Q: The target is the C2 domain of human Synaptotagmin-15B: CLGRLWFSVEYEQEAERLLVGLIKAQHLQAPSETCSPLVKLYLLPDERRFLQSKTKRKTSNPQFDEHFIFQVSSKTITQRVLKFSVYHVDRQRKHQLLGQVLFPLKNETLVGDCRRVI

The starting nanobody, numbered sequentially along its chain: QVQLQESGGGLVQAGGSLRLSCTTSGLDVDKYIISWFRQAPGEEREFVGAIVPLVNVTDYADSVKGRFTISRDNAKNTFYLQMNSLKTEDTAVYYCAATRVGGMIYGGSGYYWGQGTQVTVSS

Computed backbone of the complex, before any changes:
Amino acid sequence: CLGRLWFSVEYEQEAERLLVGLIKAQHLQAPSETCSPLVKLYLLPDERRFLQSKTKRKTSNPQFDEHFIFQVSSKTITQRVLKFSVYHVDRQRKHQLLGQVLFPLKNETLVGDCRRVI
Amino acid sequence: QVQLQESGGGLVQAGGSLRLSCTTSGLDVDKYIISWFRQAPGEEREFVGAIVPLVNVTDYADSVKGRFTISRDNAKNTFYLQMNSLKTEDTAVYYCAATRVGGMIYGGSGYYWGQGTQVTVSS
Repeated sequence: CLGRLWFSVEYEQEAERLLVGLIKAQHLQAPSETCSPLVKLYLLPDERRFLQSKTKRKTSNPQFDEHFIFQVSSKTITQRVLKFSVYHVDRQRKHQLLGQVLFPLKNETLVGDCRRVI
Repeated sequence: QVQLQESGGGLVQAGGSLRLSCTTSGLDVDKYIISWFRQAPGEEREFVGAIVPLVNVTDYADSVKGRFTISRDNAKNTFYLQMNSLKTEDTAVYYCAATRVGGMIYGGSGYYWGQGTQVTVSS
């Protein structure tokens, strides 16, 4: 395992909102320099819309502590996959993909406050 | 014992199509993400696309979006990579891989890898 990502998910049934907490990552590796990570969050199958974290400068173990909201119907939530795309931002501000996490929402406890460590 | 076996590689002219197969055994595919990667000589292994069998959701690298499609045989643990509008840049050894849902796909190790199948696209 070359990296770990800590996040939480909670689905607010009445508001039909998926709340995602992006907590931290560990042991990220950039090919040639100290890592400056950011994370893009997608709710697949939608490949176009994403939410983006702040870039954490020069750390392989970023502490993000950011929260994100996706509007998603209770009828379709179990068909969706939460994707985290983890990038290194180089000196030219180009995004180099370091890794991805695909987390299907089917069969997860999404009622109330829940927290998932990977 | 977990095994993945690719097949269907070969030589094809640019603009042509090819379908690769990945047959899996020894794993519960609904707990895994099935991915395709490729590697050209002297280059790092590159993510091509993935399917989450549990919910039948796919994801693709930008370089292949609109040209490649991943699908599953509903009755079997066989996964396909349909490659259309092939370019010489698509020449590579193609691998299928399985990693647990929630695991890091790109930049980390896959849990299990196939042996690869060569795809050569001629001009």

A: All structures and binding effects here are computed, not measured.

Q: Would Leu54→Val/Asp59→Glu in the binder hurt its predicted grip?

A: Yes, it is expected to weaken binding. In CDR2, Val54 keeps the target's Pro104 but loses Lys106. Glu59 retains the salt bridge to the target's Lys83 and sits clear of like-charged Glu47, but gives up Leu44. Lost packing may be the cost, though neither edit is tested alone.

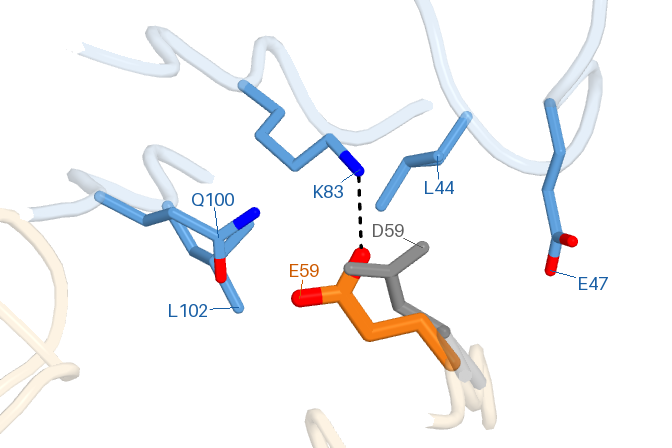
Asp59→Glu near the target's Leu44, Glu47 and Lys83, with the old side chain gray, the new one orange and target residues blue. These views use one predicted model apiece and draw its polar contacts as dashes; only those that persist from model to model count as bonds in the text.

Q: Would ordering Val52→Asn/Met104→Ile give me a better binder?

A: No, a much worse one is predicted, with no reliable binding geometry. CDR2's Val52 normally lies against the target's Val81, Leu102 and Pro104, and CDR3's Met104 against Gly3, Gly99 and Gln100. A polar amide may suit the first, greasy patch poorly, but either edit could be responsible.

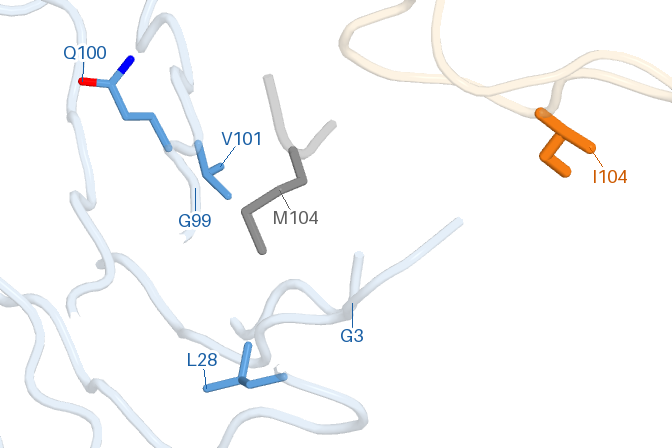
Met104→Ile, laid onto the earlier design's pose, near the target's Gly3, Gly99 and Gln100.

Q: Is Val57→Phe/Gly107→Asn an upgrade or a downgrade?

A: A large predicted downgrade, again without a dependable pose. CDR2's Val57 rests on the target's Leu44 and Val81, where a ring may be too bulky. CDR3's Gly107 has no stable contact, though replacing glycine could restrict the loop.

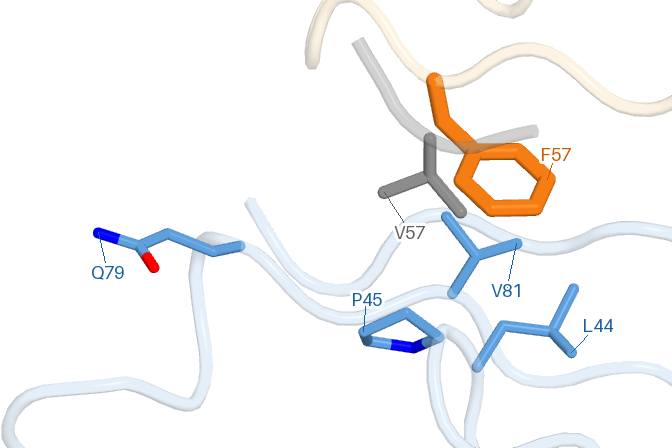
Val57→Phe near the target's Leu44 and Val81.

Q: Would Ile105→Phe loosen the binder's hold?

A: Yes, modelled binding weakens sharply. Ile105 in CDR3 packs against the target's Leu102 and makes a backbone hydrogen bond with Gln100. Phenylalanine still touches Gln100 but loses both interactions, suggesting that the ring pushes the loop out of line with the target's strand.

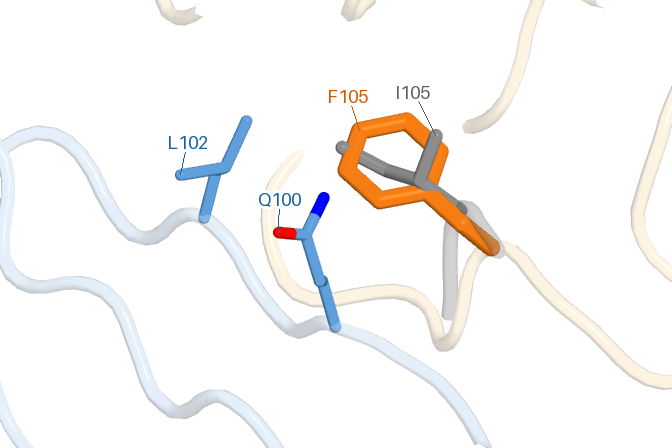
Ile105→Phe beside the target's Gln100 and Leu102.

Q: Would Met104→Phe get me a better binder?

A: Yes, a better one is predicted, and it becomes the best design so far. The ring keeps methionine's contacts with the target's Gly3 and Gly99, trading Gln100 for Leu5, Val101 and Val117. Glycines leave room, and a broad nonpolar side chain probably fills it better. Meanwhile, the binder's Leu54 slips off the target's Pro104.

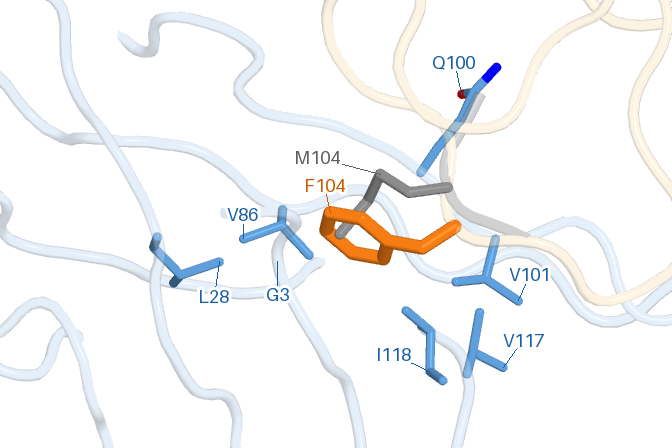
Met104→Phe among the target's Gly3, Gln100, Val101 and Val117.

Q: With Phe104 in place, is Leu54→Trp a step up or down?

A: A long step down in predicted binding. Tryptophan adds the target's Pro104 to leucine's Lys106 contact, but the binder's Val55 loses Lys106 and its Phe104 loses Val117. The bulky ring may disturb its neighbor's seating.

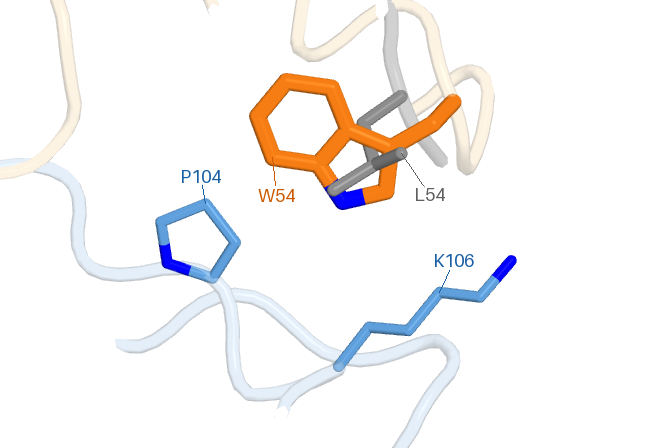
Leu54→Trp beside the target's Pro104 and Lys106.

Q: Would Val57→Leu hurt the grip?

A: Yes, it is expected to weaken binding. Leucine keeps the target's Leu44 and Val81 and also reaches Pro45, while the binder's Leu54 regains Pro104. These gains don't explain the decline; perhaps the spot simply fits a compact side chain better.

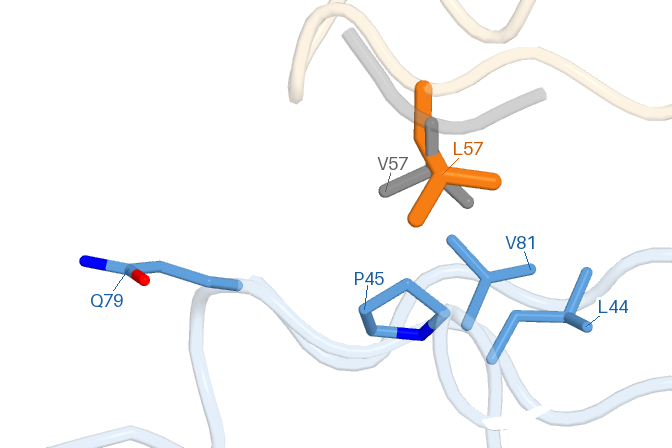
Val57→Leu near the target's Leu44, Pro45 and Val81.

Q: Would ordering Ile33→Leu/Phe104→Leu improve on what I have?

A: No, the prediction is a far worse binder. CDR1's residue 33 touches the target's Leu102 either way. Leu104 keeps Gly3 and Gly99 but loses Leu5, Val101 and Val117. That points toward the missing ring, without clearing the other edit.

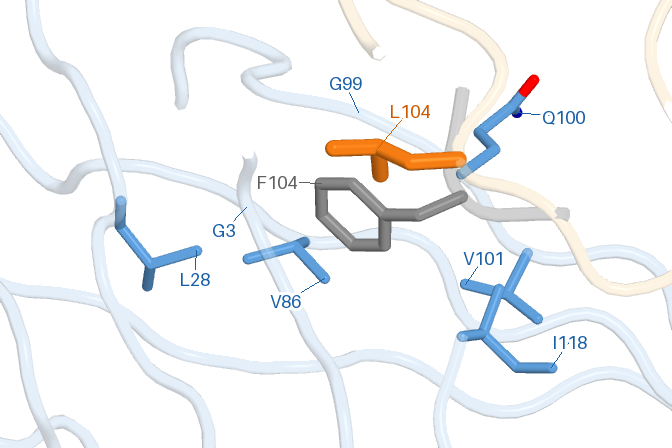
Phe104→Leu near the target's Gly3, Gly99 and Val101.

Q: Is Val101→Leu in the binder an upgrade or a downgrade?

A: A large computed downgrade. Both side chains pack against the target's Pro104 from CDR3, and the only contact lost is between the binder's Phe104 and the target's Val117. That does little to explain such a drop.

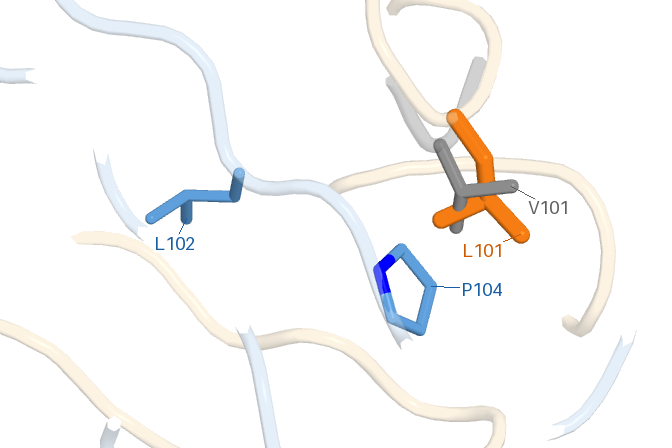
The binder's Val101→Leu near the target's Leu102 and Pro104.

Q: Would Tyr106→Val/Ser109→Asn weaken binding?

A: Yes, greatly, by prediction. In CDR3, Tyr106 covers the target's Leu98 and Gly99, whereas valine reaches only Gly99. Residue 109 switches from the target's Leu2 to Cys1, and the binder's Phe104 loses Val117. The two edits' effects can't be separated.

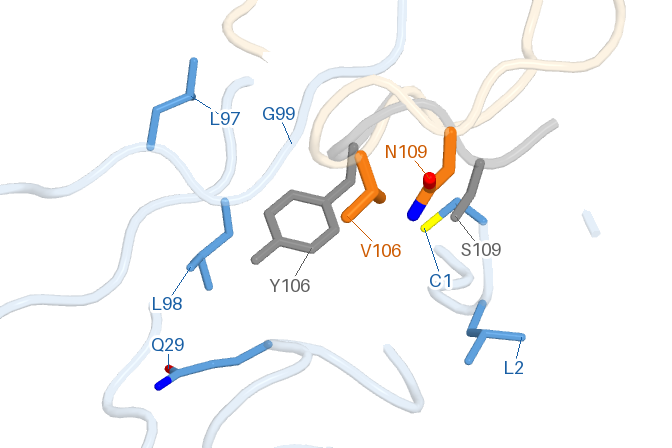
Tyr106→Val/Ser109→Asn near the target's Cys1, Leu2, Leu98 and Gly99.

Q: Would Val55→Trp give me a better binder?

A: No, a much worse one is expected. CDR2's Val55 sits against the target's Lys106, and with tryptophan the complex has no trustworthy arrangement. There may be too little room for so large a ring.

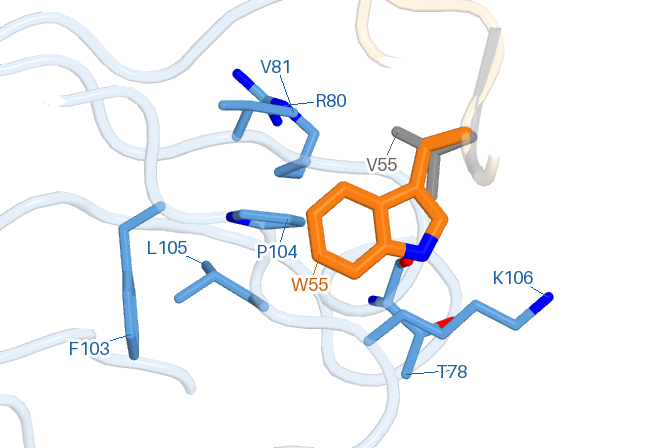
Val55→Trp, laid onto the earlier design's pose, near the target's Val81, Pro104 and Lys106.

Q: Is Leu54→Gly/Phe104→Val a move up or down?

A: Far down in the predictions, leaving the docking uncertain. Glycine has no side chain to rest on the target's Lys106, and valine is probably too short for the ring's site around Gly3, Leu5 and Val101. Either loss could matter.

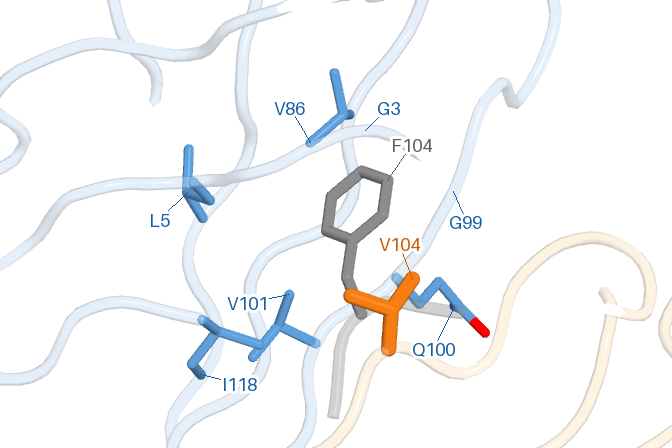
Phe104→Val near the target's Gly3, Leu5 and Val101.

Q: Would Ile33→Val hurt the binder's grip?

A: No, it is predicted to improve it, making this the best design so far. Valine still packs against the target's Leu102. The binder's Leu54 regains Pro104, while its Phe104 loses Val117. Shedding one carbon may let the loops settle more comfortably.

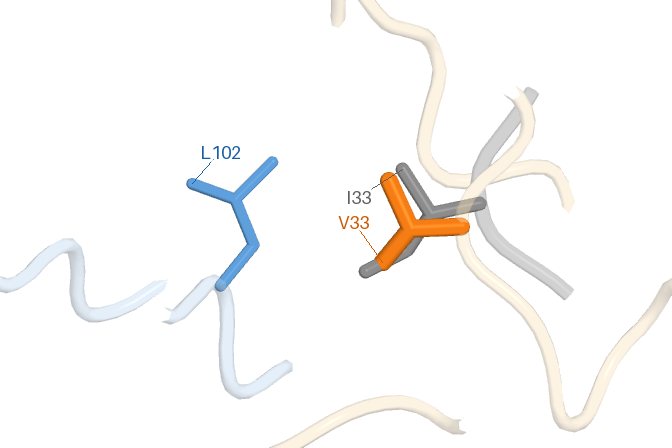
Ile33→Val against the target's Leu102.

Q: Building on Val33 and Phe104, would Tyr106→Ser/Tyr111→Asp be worth ordering?

A: Yes, it is predicted to bind better and becomes the best design so far. Serine only grazes the target's Leu98 and Gly99, and CDR3's residue 111 has no lasting contact before or after. The binder's Phe104 also loses Val101, and its Ser109 loses Leu2. The contacts don't account for the gain, and neither edit can be credited alone.

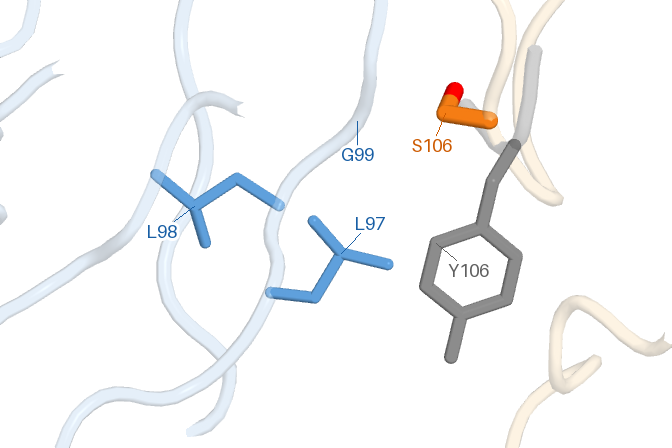
Tyr106→Ser near the target's Leu98 and Gly99.

Q: On that design, is Leu54→Asn an upgrade or a downgrade?

A: Neither; it is a sideways move in predicted binding, so leucine stays. Asparagine gives up packing against the target's Pro104 and Lys106 and merely brushes Lys106 and Asn107. This partly polar spot apparently doesn't require a hydrophobic side chain.

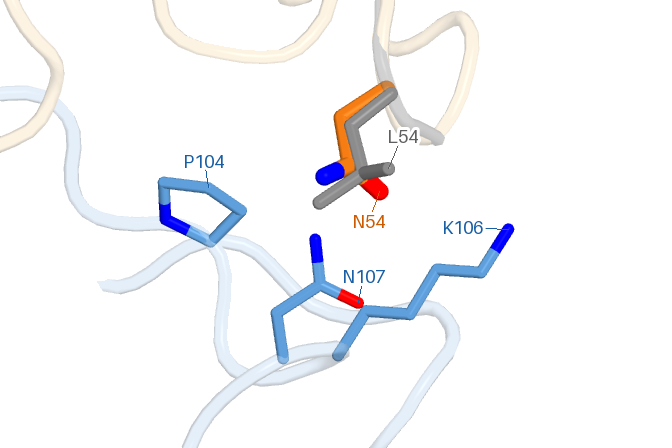
Leu54→Asn near the target's Pro104, Lys106 and Asn107.

Q: Would Val101→Leu/Gly103→Asp in the binder hurt its grip?

A: No, modelled binding holds about steady, and the pair is not kept. Leu101 still meets the target's Pro104. Asp103, like the glycine, only skims the target's Gln100 and Val101, adding a faint touch on Ile118. Leucine's earlier penalty thus seems to depend on context, whether Asp103 or the edits adopted since.

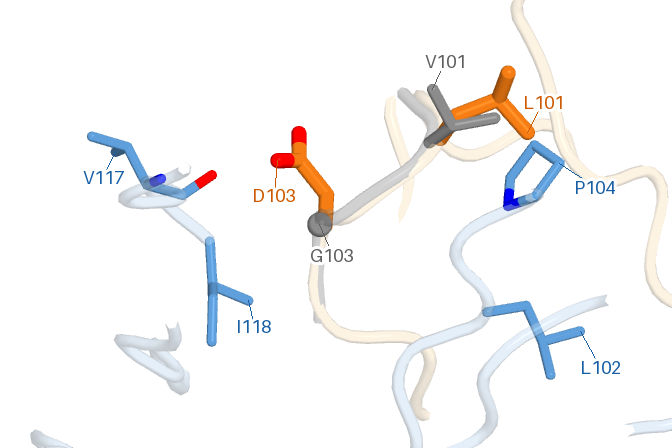
The binder's Val101→Leu/Gly103→Asp near the target's Leu102, Pro104 and Ile118.

Q: Which design is best overall?

A: The one carrying Ile33→Val/Met104→Phe/Tyr106→Ser/Tyr111→Asp, with a confidently modelled interface and far better predicted binding than the start: QVQLQESGGGLVQAGGSLRLSCTTSGLDVDKYVISWFRQAPGEEREFVGAIVPLVNVTDYADSVKGRFTISRDNAKNTFYLQMNSLKTEDTAVYYCAATRVGGFISGGSGDYWGQGTQVTVSS

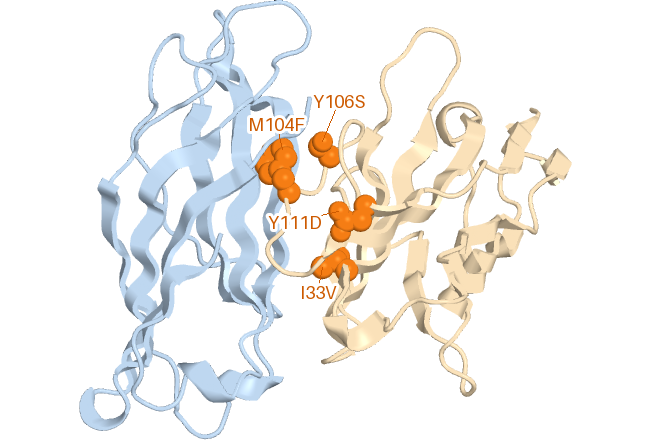
The final complex, with the target pale blue, the binder pale orange and side chains that differ from the start as orange spheres.

Q: What does this target want from a binder?

A: The predictions favor an aromatic ring at binder position 104. Its partners shift between designs, ending as the target's Gly3, Leu28, Val86 and Leu98 through Gln100. Beside it, the binder's Gly102 and Ile105 make backbone hydrogen bonds to the target's Leu102 and Gln100, and a ring at 105 is disfavored.

Compact hydrophobic side chains are favored for much of the rest: the binder's Val33, Val52, Val55, Val57 and Val101 cover the target's Leu44, Val81, Leu102, Pro104 and Lys106. The binder's Asp59 and framework Lys65 form salt bridges with the target's Lys83 and Glu47, though their value is never isolated. Binder position 54 accepts leucine or asparagine, and the tyrosines at 106 and 111 can give way together to serine and aspartate.

The predictions argue against tryptophan at 54 or 55, extra bulk at 57 and, depending on context, leucine at 101. Designs with leucine, isoleucine or valine at 104 also fare poorly, though each carries a second edit.